The target is a short chain dehydrogenase from sordariomyceta.

Target sequence: MRQHPEHRGGVIFNISSLAGQIGLPGHAYYHASKWAVEGWSESVAREMHPNWNINFCIVEPAGVKTNFEGHSKAHTAPHPAYAASDMPARALERYVNAGLKMGMGAEPSAIADAIYGIASRGEKIPLRVPLVATAWKMIKAKFDSFLPELEAVKDISAMGQQI

Starting minibinder sequence: ERRRGLEDINDEDDRERILSMLRDVLTDVYDNPDDDDDSVTTITVDGITATITRRKDDDGGIVVTVVLRFDGYPPIIIIVFL

Co-folded model of the target and the binder:
């Protein structure tokens, strides 16, 4: 008899949320908890030695029936200079909340299908998989907007060093 | 480097059984998000065994761990942070 598969490594799927990649107005504690899952998962994944053949995949659904409910905790008491504008973050919140109310989140069966596909396709296990199209688009948009911001502070960050 | 995950399964019946079990188990987990009783449940259907462990973590959140085993393939482990 060969070695049992469970002792030769495997793939661990940690189901987080879009809320673990993107902070939205309201529900700050929920976002903080999902960001903690993201940080924990990434840290543990990078502690695995290659010889253990253990990989993590963080699955990030935009919503599942019972795990994310948008509602406003948005009344923070901001400084008056900020209070009068319709900020891009509030537009994004409205878009996401409308999508969730229209049932645009992931069905549990769709999450199962994605997990099976990742586990069975014979390719390197990705560290993160947003689900479904909405989560993918929002995360891509976040990184697309972040990259120019990162470039804009390059000289400040370098402190005279070469990057 | 060795591939890390299920090899591509040539048997269509094996594929359907595994996928059906995954769908059923995850649907059940998400249909019961507020059950905070610690539990361990084992379900075997058509040679596929799912062990479902529900625990309340230190922060009061519910964590469900699903270990899916079937002969000849590495296990699939899913951790749901509810």
């Amino acid at each position: 008899m060969r070695q049992h598969p469970e002792h030769r490594g495997g793939v661990i799927f940690n189901i987080s949320s879009l809320a673990g990649q993107i902070g939205l107005p309201g529900h700050a504690y929920y976002h903080a908890s999902k960001w903690a899952v993201e940080g924990w998962s990434e840290s543990v994944a990078r502690e695995m030695h290659p010889n253990w053949n253990i990989n993590f995949c963080i699955v990030e659904p935009a919503g599942v029936k019972t795990n994310f409910e948008g509602h406003s905790k948005a009344h923070t008491a901001p400084h008056p200079a900020y209070a009068a504008s319709d900020m891009p973050a509030r537009a994004l919140e409205r878009y996401v909340n409308a999508g969730l109310k229209m049932g645009m989140g992931a069905e549990p069966s769709a999450i199962a299908d994605a997990i099976y596909g990742i586990a069975s396709r014979g390719e390197k296990i990705p560290l993160r998989v947003p689900l479904v199209a909405t989560a993918w688009k929002m995360i891509k948009a976040k990184f697309d907007s972040f990259l120019p911001e990162l470039e804009a502070v390059k000289d400040i960050s370098a402190m005279g060093q070469q990057i | 480097e060795r591939r890390r995950g299920l090899e591509d399964i040539n048997d269509e019946d094996d594929r359907e059984r595994i996928l059906s079990m995954l769908r059923d188990v995850l649907t059940d987990v998400y249909d019961n998000p507020d059950d905070d009783d610690d539990s361990v449940t084992t379900i075997t259907v058509d040679g596929i065994t799912a062990t479902i462990t529900r625990r309340k973590d230190d922060d009061g959140g519910i964590v469900v761990t699903v270990v899916l085993r079937f002969d000849g393939y590495p296990p699939i482990i899913i951790i749901v942070f509810l």

Nothing was tested experimentally; all structures and effects on binding are computed predictions.

## Step 1: Ile79→Asn

Binder Ile79, in strand 4, touches target Ile12 and Asn14 and pairs its backbone with target Phe13 and Ile15. Ile79→Asn is predicted to be advantageous, and the variant becomes the current lead. Asparagine keeps the pairing and adds a hydrogen bond to target Asn14, probably suiting that polar neighbour better than a hydrocarbon does.

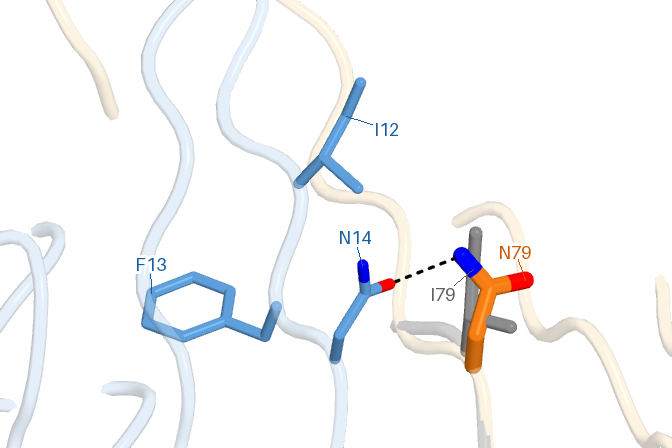
Ile79→Asn beside target Ile12, Phe13 and Asn14, with the old side chain gray, the new orange and target residues blue. Here and below, any dashes link polar atoms that lie close in one sampled model; a bond that most other predictions lack is treated as absent in the text.

## Step 2: Arg23→Gln

In binder helix 1, Arg23 lies against target Ser109 and Ala112 and forms a salt bridge with target Asp113. Arg23→Gln ranks lower than the current lead. Glutamine keeps these neighbours but replaces the salt bridge with a hydrogen bond, a difference that may not by itself explain the drop.

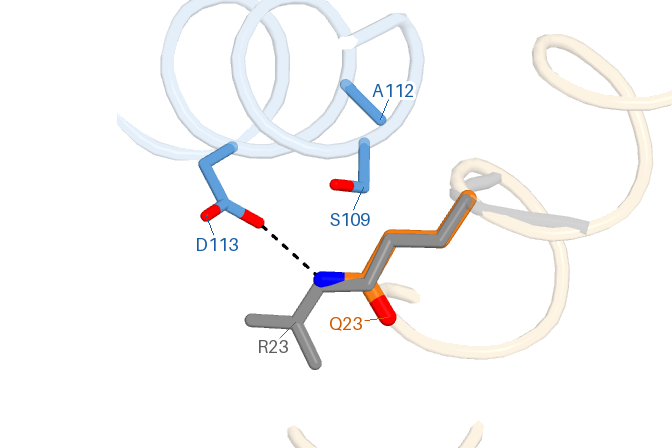
Arg23→Gln with target Ser109, Ala112 and Asp113.

## Step 3: Leu6→Ile/Ile18→Ala/Leu26→Ala

Binder loop residue Leu6 nestles against target Tyr116, Ala119 and Ser120. In helix 1, Ile18 meets target Tyr116, while Leu26 meets target Ile111 and Ala112. The combination is predicted to be damaging. Ile6 makes no lasting contact, Ala18 retains its partner, and Ala26 touches target Pro108 instead. Reduced hydrophobic burial is a plausible cause, though no single change can be blamed.

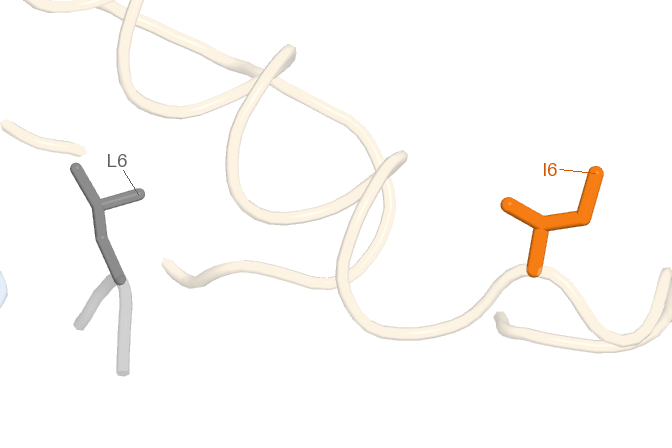
Leu6→Ile, with the old binder overlaid on the new pose.

## Step 4: Asp34→Glu

Asp34, in a binder loop, rests against target Phe68. Asp34→Glu is predicted to be tolerated, leaving the current lead in place. Glutamate has the same charge and touches the same ring, so its extra length apparently adds little.

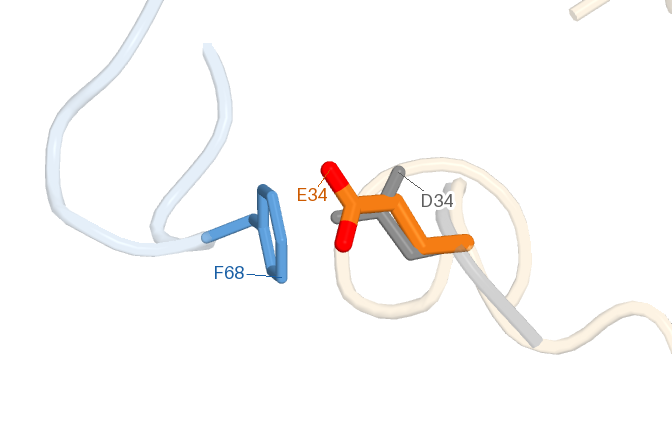
Asp34→Glu beside target Phe68.

## Step 5: Leu26→Ile/Asp71→Gly/Ile78→His

Binder Leu26 contacts target Ile111 and Ala112, loop residue Asp71 has no stable partner, and Ile78 in strand 4 sits among target Phe13, Ile15 and Ile115. The variant ranks lower. The binder shifts: Ile26 meets target Pro108 and Ala112, Gly71 grazes target His7 and Arg8, and His78 disengages. Polar histidine may fit the hydrophobic patch poorly, but its effect is not isolated.

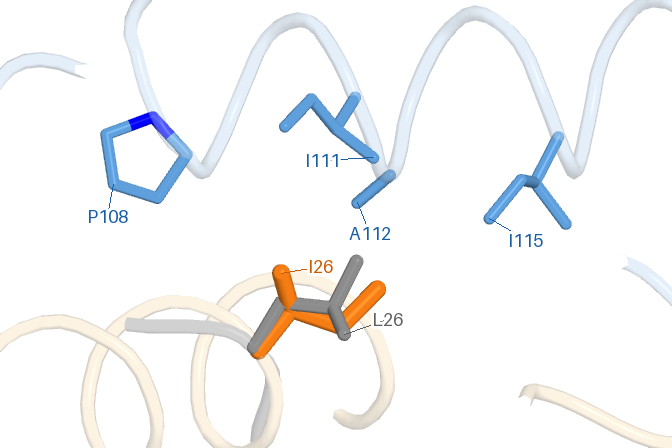
Leu26→Ile with target Pro108, Ile111, Ala112 and Ile115.

## Step 6: Leu19→Tyr

Leu19, on binder helix 1, touches target Asp113 and Tyr116. Tyrosine here is predicted to be damaging. It reaches target Ala112 and hydrogen-bonds to target Asp113, while binder Arg23 loses its contact with the former and its salt bridge with the latter. The larger ring seems to displace a neighbour's interactions.

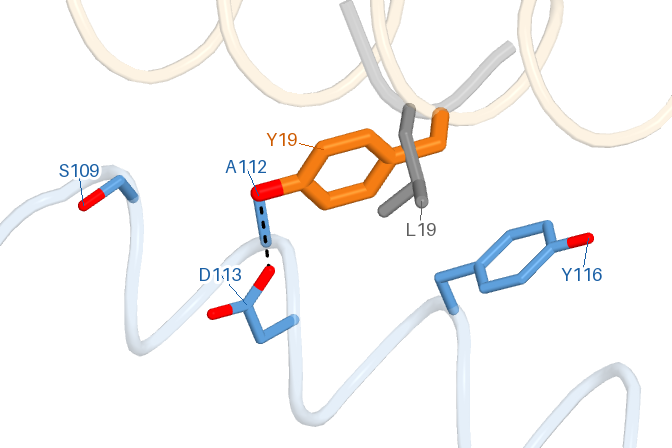
Leu19→Tyr with target Ser109, Ala112, Asp113 and Tyr116.

## Step 7: Asn79→Pro

Binder Asn79 hydrogen-bonds to target Asn14 and to the backbone of target Phe13 and Ile15. With Asn79→Pro, the design ranks far lower. The binder moves, leaving Pro79 against target Trp40, Val44 and Met48. Proline has no backbone amide hydrogen to donate, which probably breaks the strand pairing here.

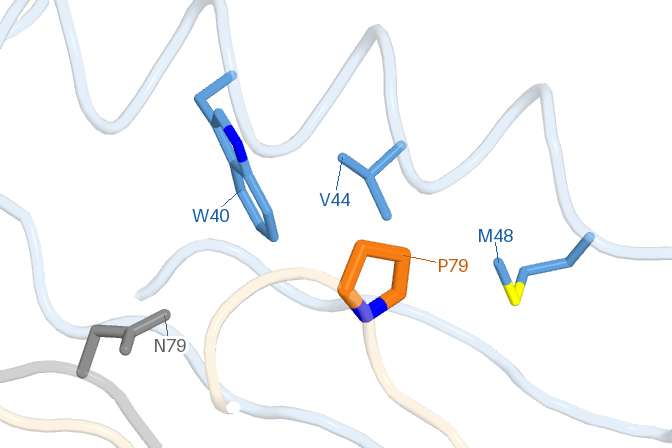
Asn79→Pro near target Trp40, Val44 and Met48, with the old binder overlaid on the new pose.

## Step 8: Leu26→Met/Ile76→Val/Val80→Ile

Binder Leu26 touches target Ile111 and Ala112; in strand 4, Ile76 touches target Val11 and Phe13, and Val80 grazes target Ile15. This variant ranks higher, and all three changes enter the current lead. Met26 adds target Pro108 to its partners, Val76 keeps only target Phe13, and Ile80 remains peripheral. Flexible methionine may follow the target helix better, although the gain belongs to the set.

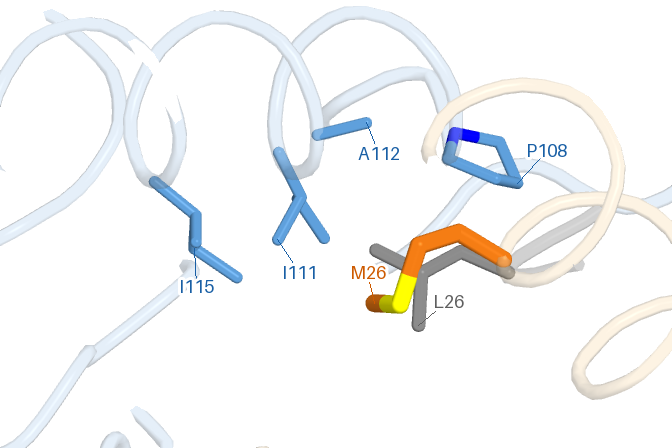
Leu26→Met with target Pro108, Ile111, Ala112 and Ile115.

## Step 9: Leu22→Lys/Val76→Thr/Asn79→Arg

Leu22 in binder helix 1 leans on target Tyr116, Val76 meets target Phe13, and Asn79 bonds with target Phe13, Asn14 and Ile15. Together the changes are predicted to be severely damaging. The binder can no longer be placed reliably, so contacts cannot explain the result. Adding charge and polarity at a largely hydrophobic interface is one possible cause.

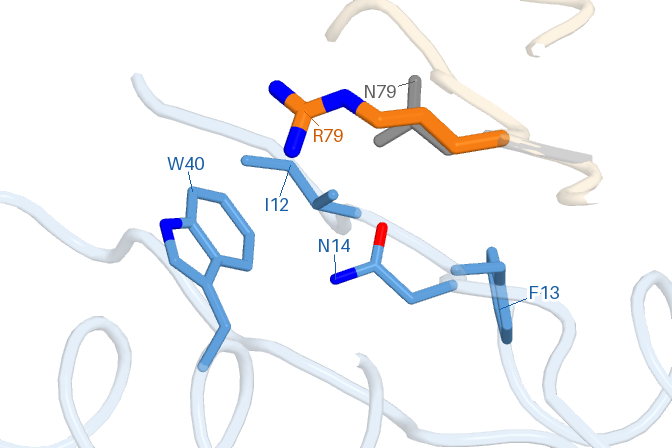
Asn79→Arg with target Ile12, Phe13, Asn14 and Trp40.

## Step 10: Arg4→Lys/Pro33→Lys/Pro74→Leu

In the binder's loops, Arg4 contacts target Ile125, Pro33 contacts target Phe68, and Pro74 skims target Arg8, Gly9 and Gly10. The variant ranks below the current lead. Lys4 disengages, Lys33 only brushes target Thr66, and Leu74 settles against target Arg8 and Gly9. Binder Arg3 and Leu6 lose backbone hydrogen bonds, suggesting that the changes jointly unsettle the loops.

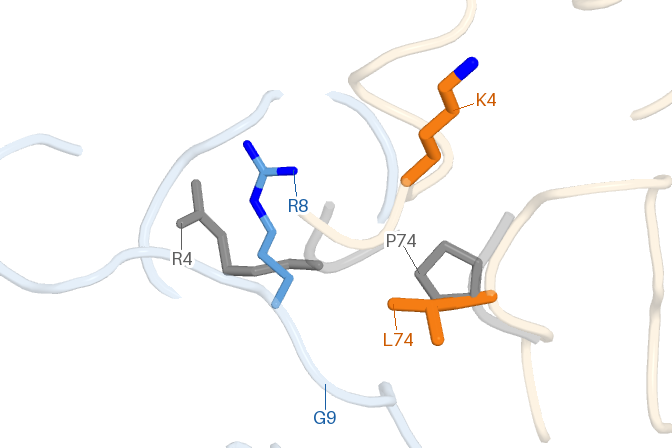
Arg4→Lys/Pro74→Leu with target Arg8 and Gly9, the old binder overlaid on the new pose.

## Step 11: Pro74→Asn

Binder Pro74, in light contact with target Arg8 through Gly10, now changes alone. Pro74→Asn is predicted to be damaging. Asparagine lies against target Gly9, but binder Arg3 and Leu6 again lose their hydrogen bonds to target Asn53 and Ala119. Proline's rigidity may support those contacts indirectly.

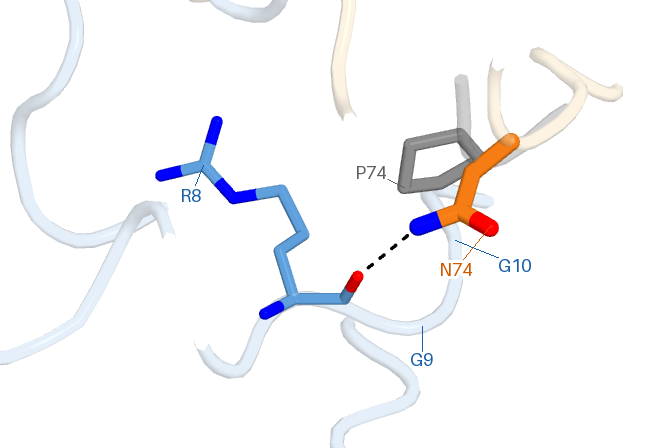
Pro74→Asn beside target Arg8, Gly9 and Gly10.

## Step 12: Phe81→Ser

Phe81, in binder strand 4, touches target Asn14 and Val37, and its backbone hydrogen-bonds to target Lys34. Phe81→Ser ranks about level with the current lead and is not carried forward. Serine keeps only a glancing contact with target Lys34, so the aromatic ring appears dispensable.

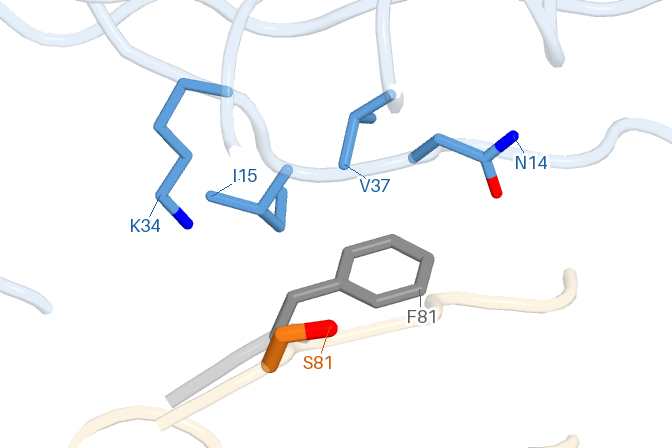
Phe81→Ser with target Asn14, Ile15, Lys34 and Val37.

## Step 13: Leu6→Ser/Met26→Trp/Phe81→Ile

Binder Leu6 sits against target Tyr116, Ala119 and Ser120; Met26 covers target Pro108, Ile111 and Ala112; and Phe81 meets target Asn14, Lys34 and Val37. The resulting design ranks far lower. Ser6 detaches, Trp26 trades target Ala112 for Ile15 and Ile115, and Ile81 loses target Asn14. Both the released loop and tryptophan's bulk could contribute.

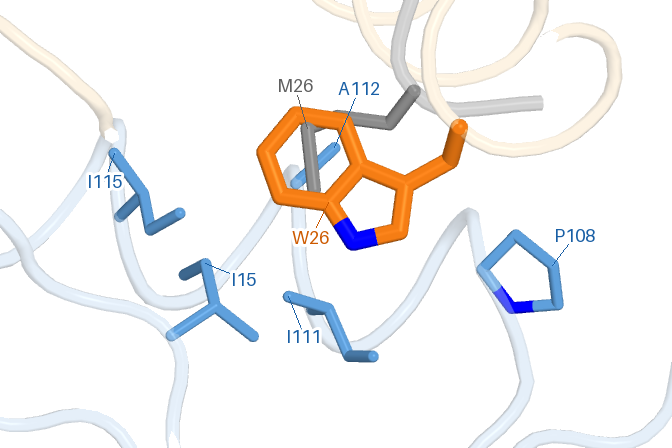
Met26→Trp with target Ile15, Pro108, Ile111, Ala112 and Ile115.

## Step 14: Arg4→Lys/Glu7→Lys/Ile78→Val

In the binder's N-terminal loop, Arg4 touches target Ile125 and Glu7 touches target Ser120 and Gly122, while strand residue Ile78 meets target Ile15 and Ile115. The set is predicted to be damaging. Lys7 and Val78 retain those partners, the latter adding target Phe13, but Lys4 loses contact. Backbone bonds from binder Arg3 and Leu6 also disappear, pointing tentatively to a loosened loop.

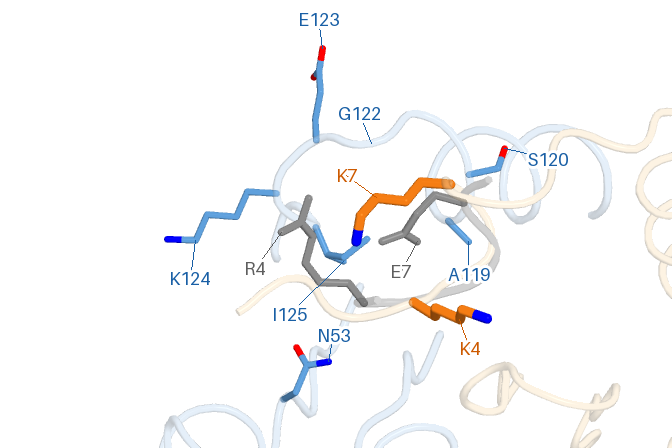
Arg4→Lys/Glu7→Lys with target residues including Asn53, Ser120, Gly122 and Ile125.

## Step 15: Ile78→Tyr

Binder Ile78 fits against target Ile15 and Ile115. Replacing it with tyrosine is predicted to be strongly damaging. Tyr78 touches only target Phe13, and binder Pro75 loses its backbone pairing with target Val11. The ring is probably too large for this site and pries part of the strand away.

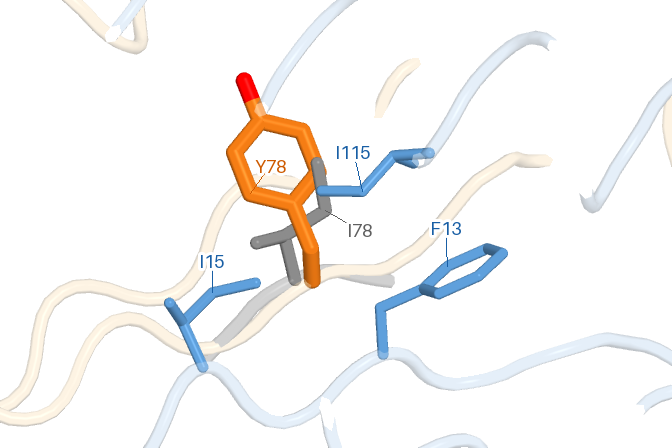
Ile78→Tyr with target Phe13, Ile15 and Ile115.

## Step 16: Arg23→Glu

This change reverses the charge of binder Arg23, which touches target Ser109 and Ala112 and pairs with target Asp113. It is predicted to be tolerated, and the current lead keeps arginine. Glutamate contacts all three residues despite placing two negative charges close together. The salt bridge therefore seems unnecessary, and the contacts leave glutamine's lower rank unexplained.

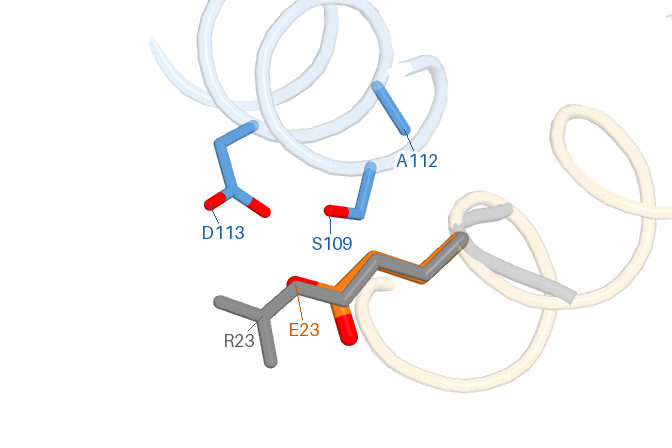
Arg23→Glu with target Ser109, Ala112 and Asp113.

## Step 17: Arg2→Lys/Asp31→Lys/Val76→Pro

Binder Arg2, in a loop, and Asp31, in helix 1, hydrogen-bond to the target backbone at Asn51 and Asn67 respectively; binder Val76 touches target Phe13. The variant ranks far below the current lead. In a shifted pose, Lys2 and Pro76 lack lasting contacts, while the Lys31 backbone bonds to target Asn67. Proline may distort strand 4, though the other changes could share responsibility.

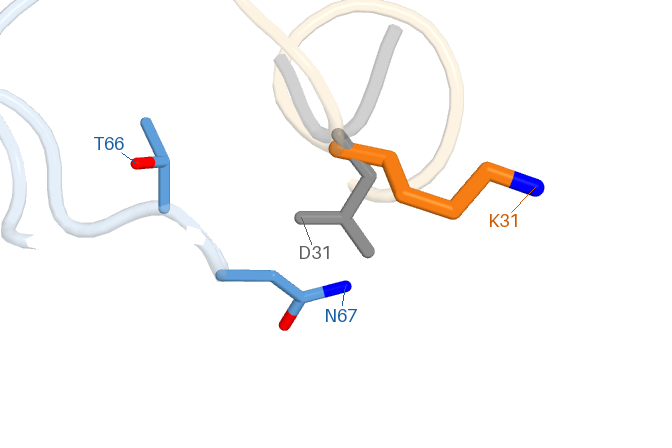
Asp31→Lys beside target Thr66 and Asn67.

## Step 18: Leu6→Thr

Binder Leu6 contacts target Tyr116, Ala119 and Ser120, and shares a backbone hydrogen bond with that alanine. Leu6→Thr ranks lower. Threonine fails to stay in contact, the binder shifts, and its Arg3 and Glu7 also lose interactions. Leucine's size and shape probably anchor this loop, consistent with isoleucine and serine also detaching.

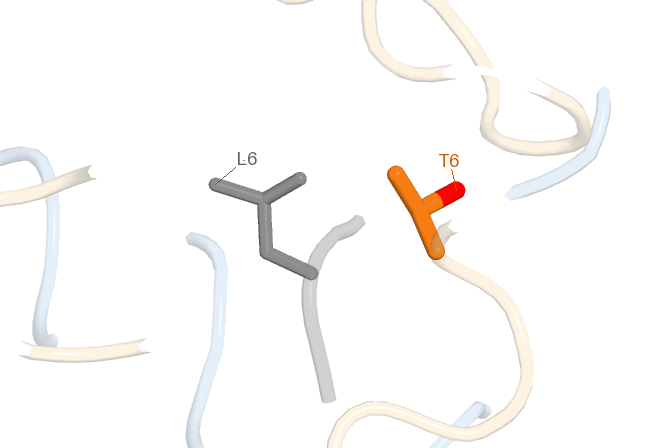
Leu6→Thr, with the old binder overlaid on the new pose.

## Final design and target preferences

The best design comes from step 8, carries Leu26→Met/Ile76→Val/Ile79→Asn/Val80→Ile, and ranks far higher than the start, with a confidently predicted interface.

Final sequence: ERRRGLEDINDEDDRERILSMLRDVMTDVYDNPDDDDDSVTTITVDGITATITRRKDDDGGIVVTVVLRFDGYPPVIINIFL

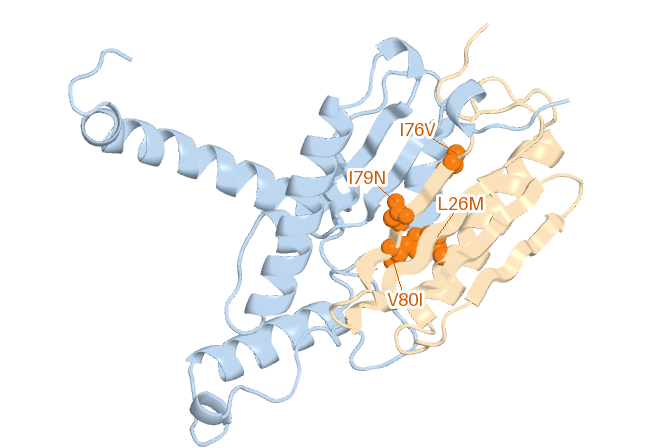
The final complex, with the target pale blue, the binder pale orange and side chains that differ from the start as orange spheres.

The predictions favor a binder whose positions 75, 77 and 79 pair backbones with the target strand from Val11 to Ile15. Asparagine suits binder position 79, opposite target Asn14, while compact hydrophobic residues suit 76 and 78. Binder helix 1 is favored with aliphatic residues at 18, 19 and 22 around target Tyr116, and with methionine at 26, though that appears only in a joint change. In the binder's loops, the predictions prefer leucine at 6 and proline at 74.

Binder positions 23 and 34 are predicted to accept glutamate, and 81 serine. The predictions argue against proline in strand 4, tyrosine at 19 or 78, glutamine at 23, and changes that release the N-terminal loop. Less certainly, since the evidence comes from combined changes, they also disfavor polar side chains at binder positions 22, 76 and 78.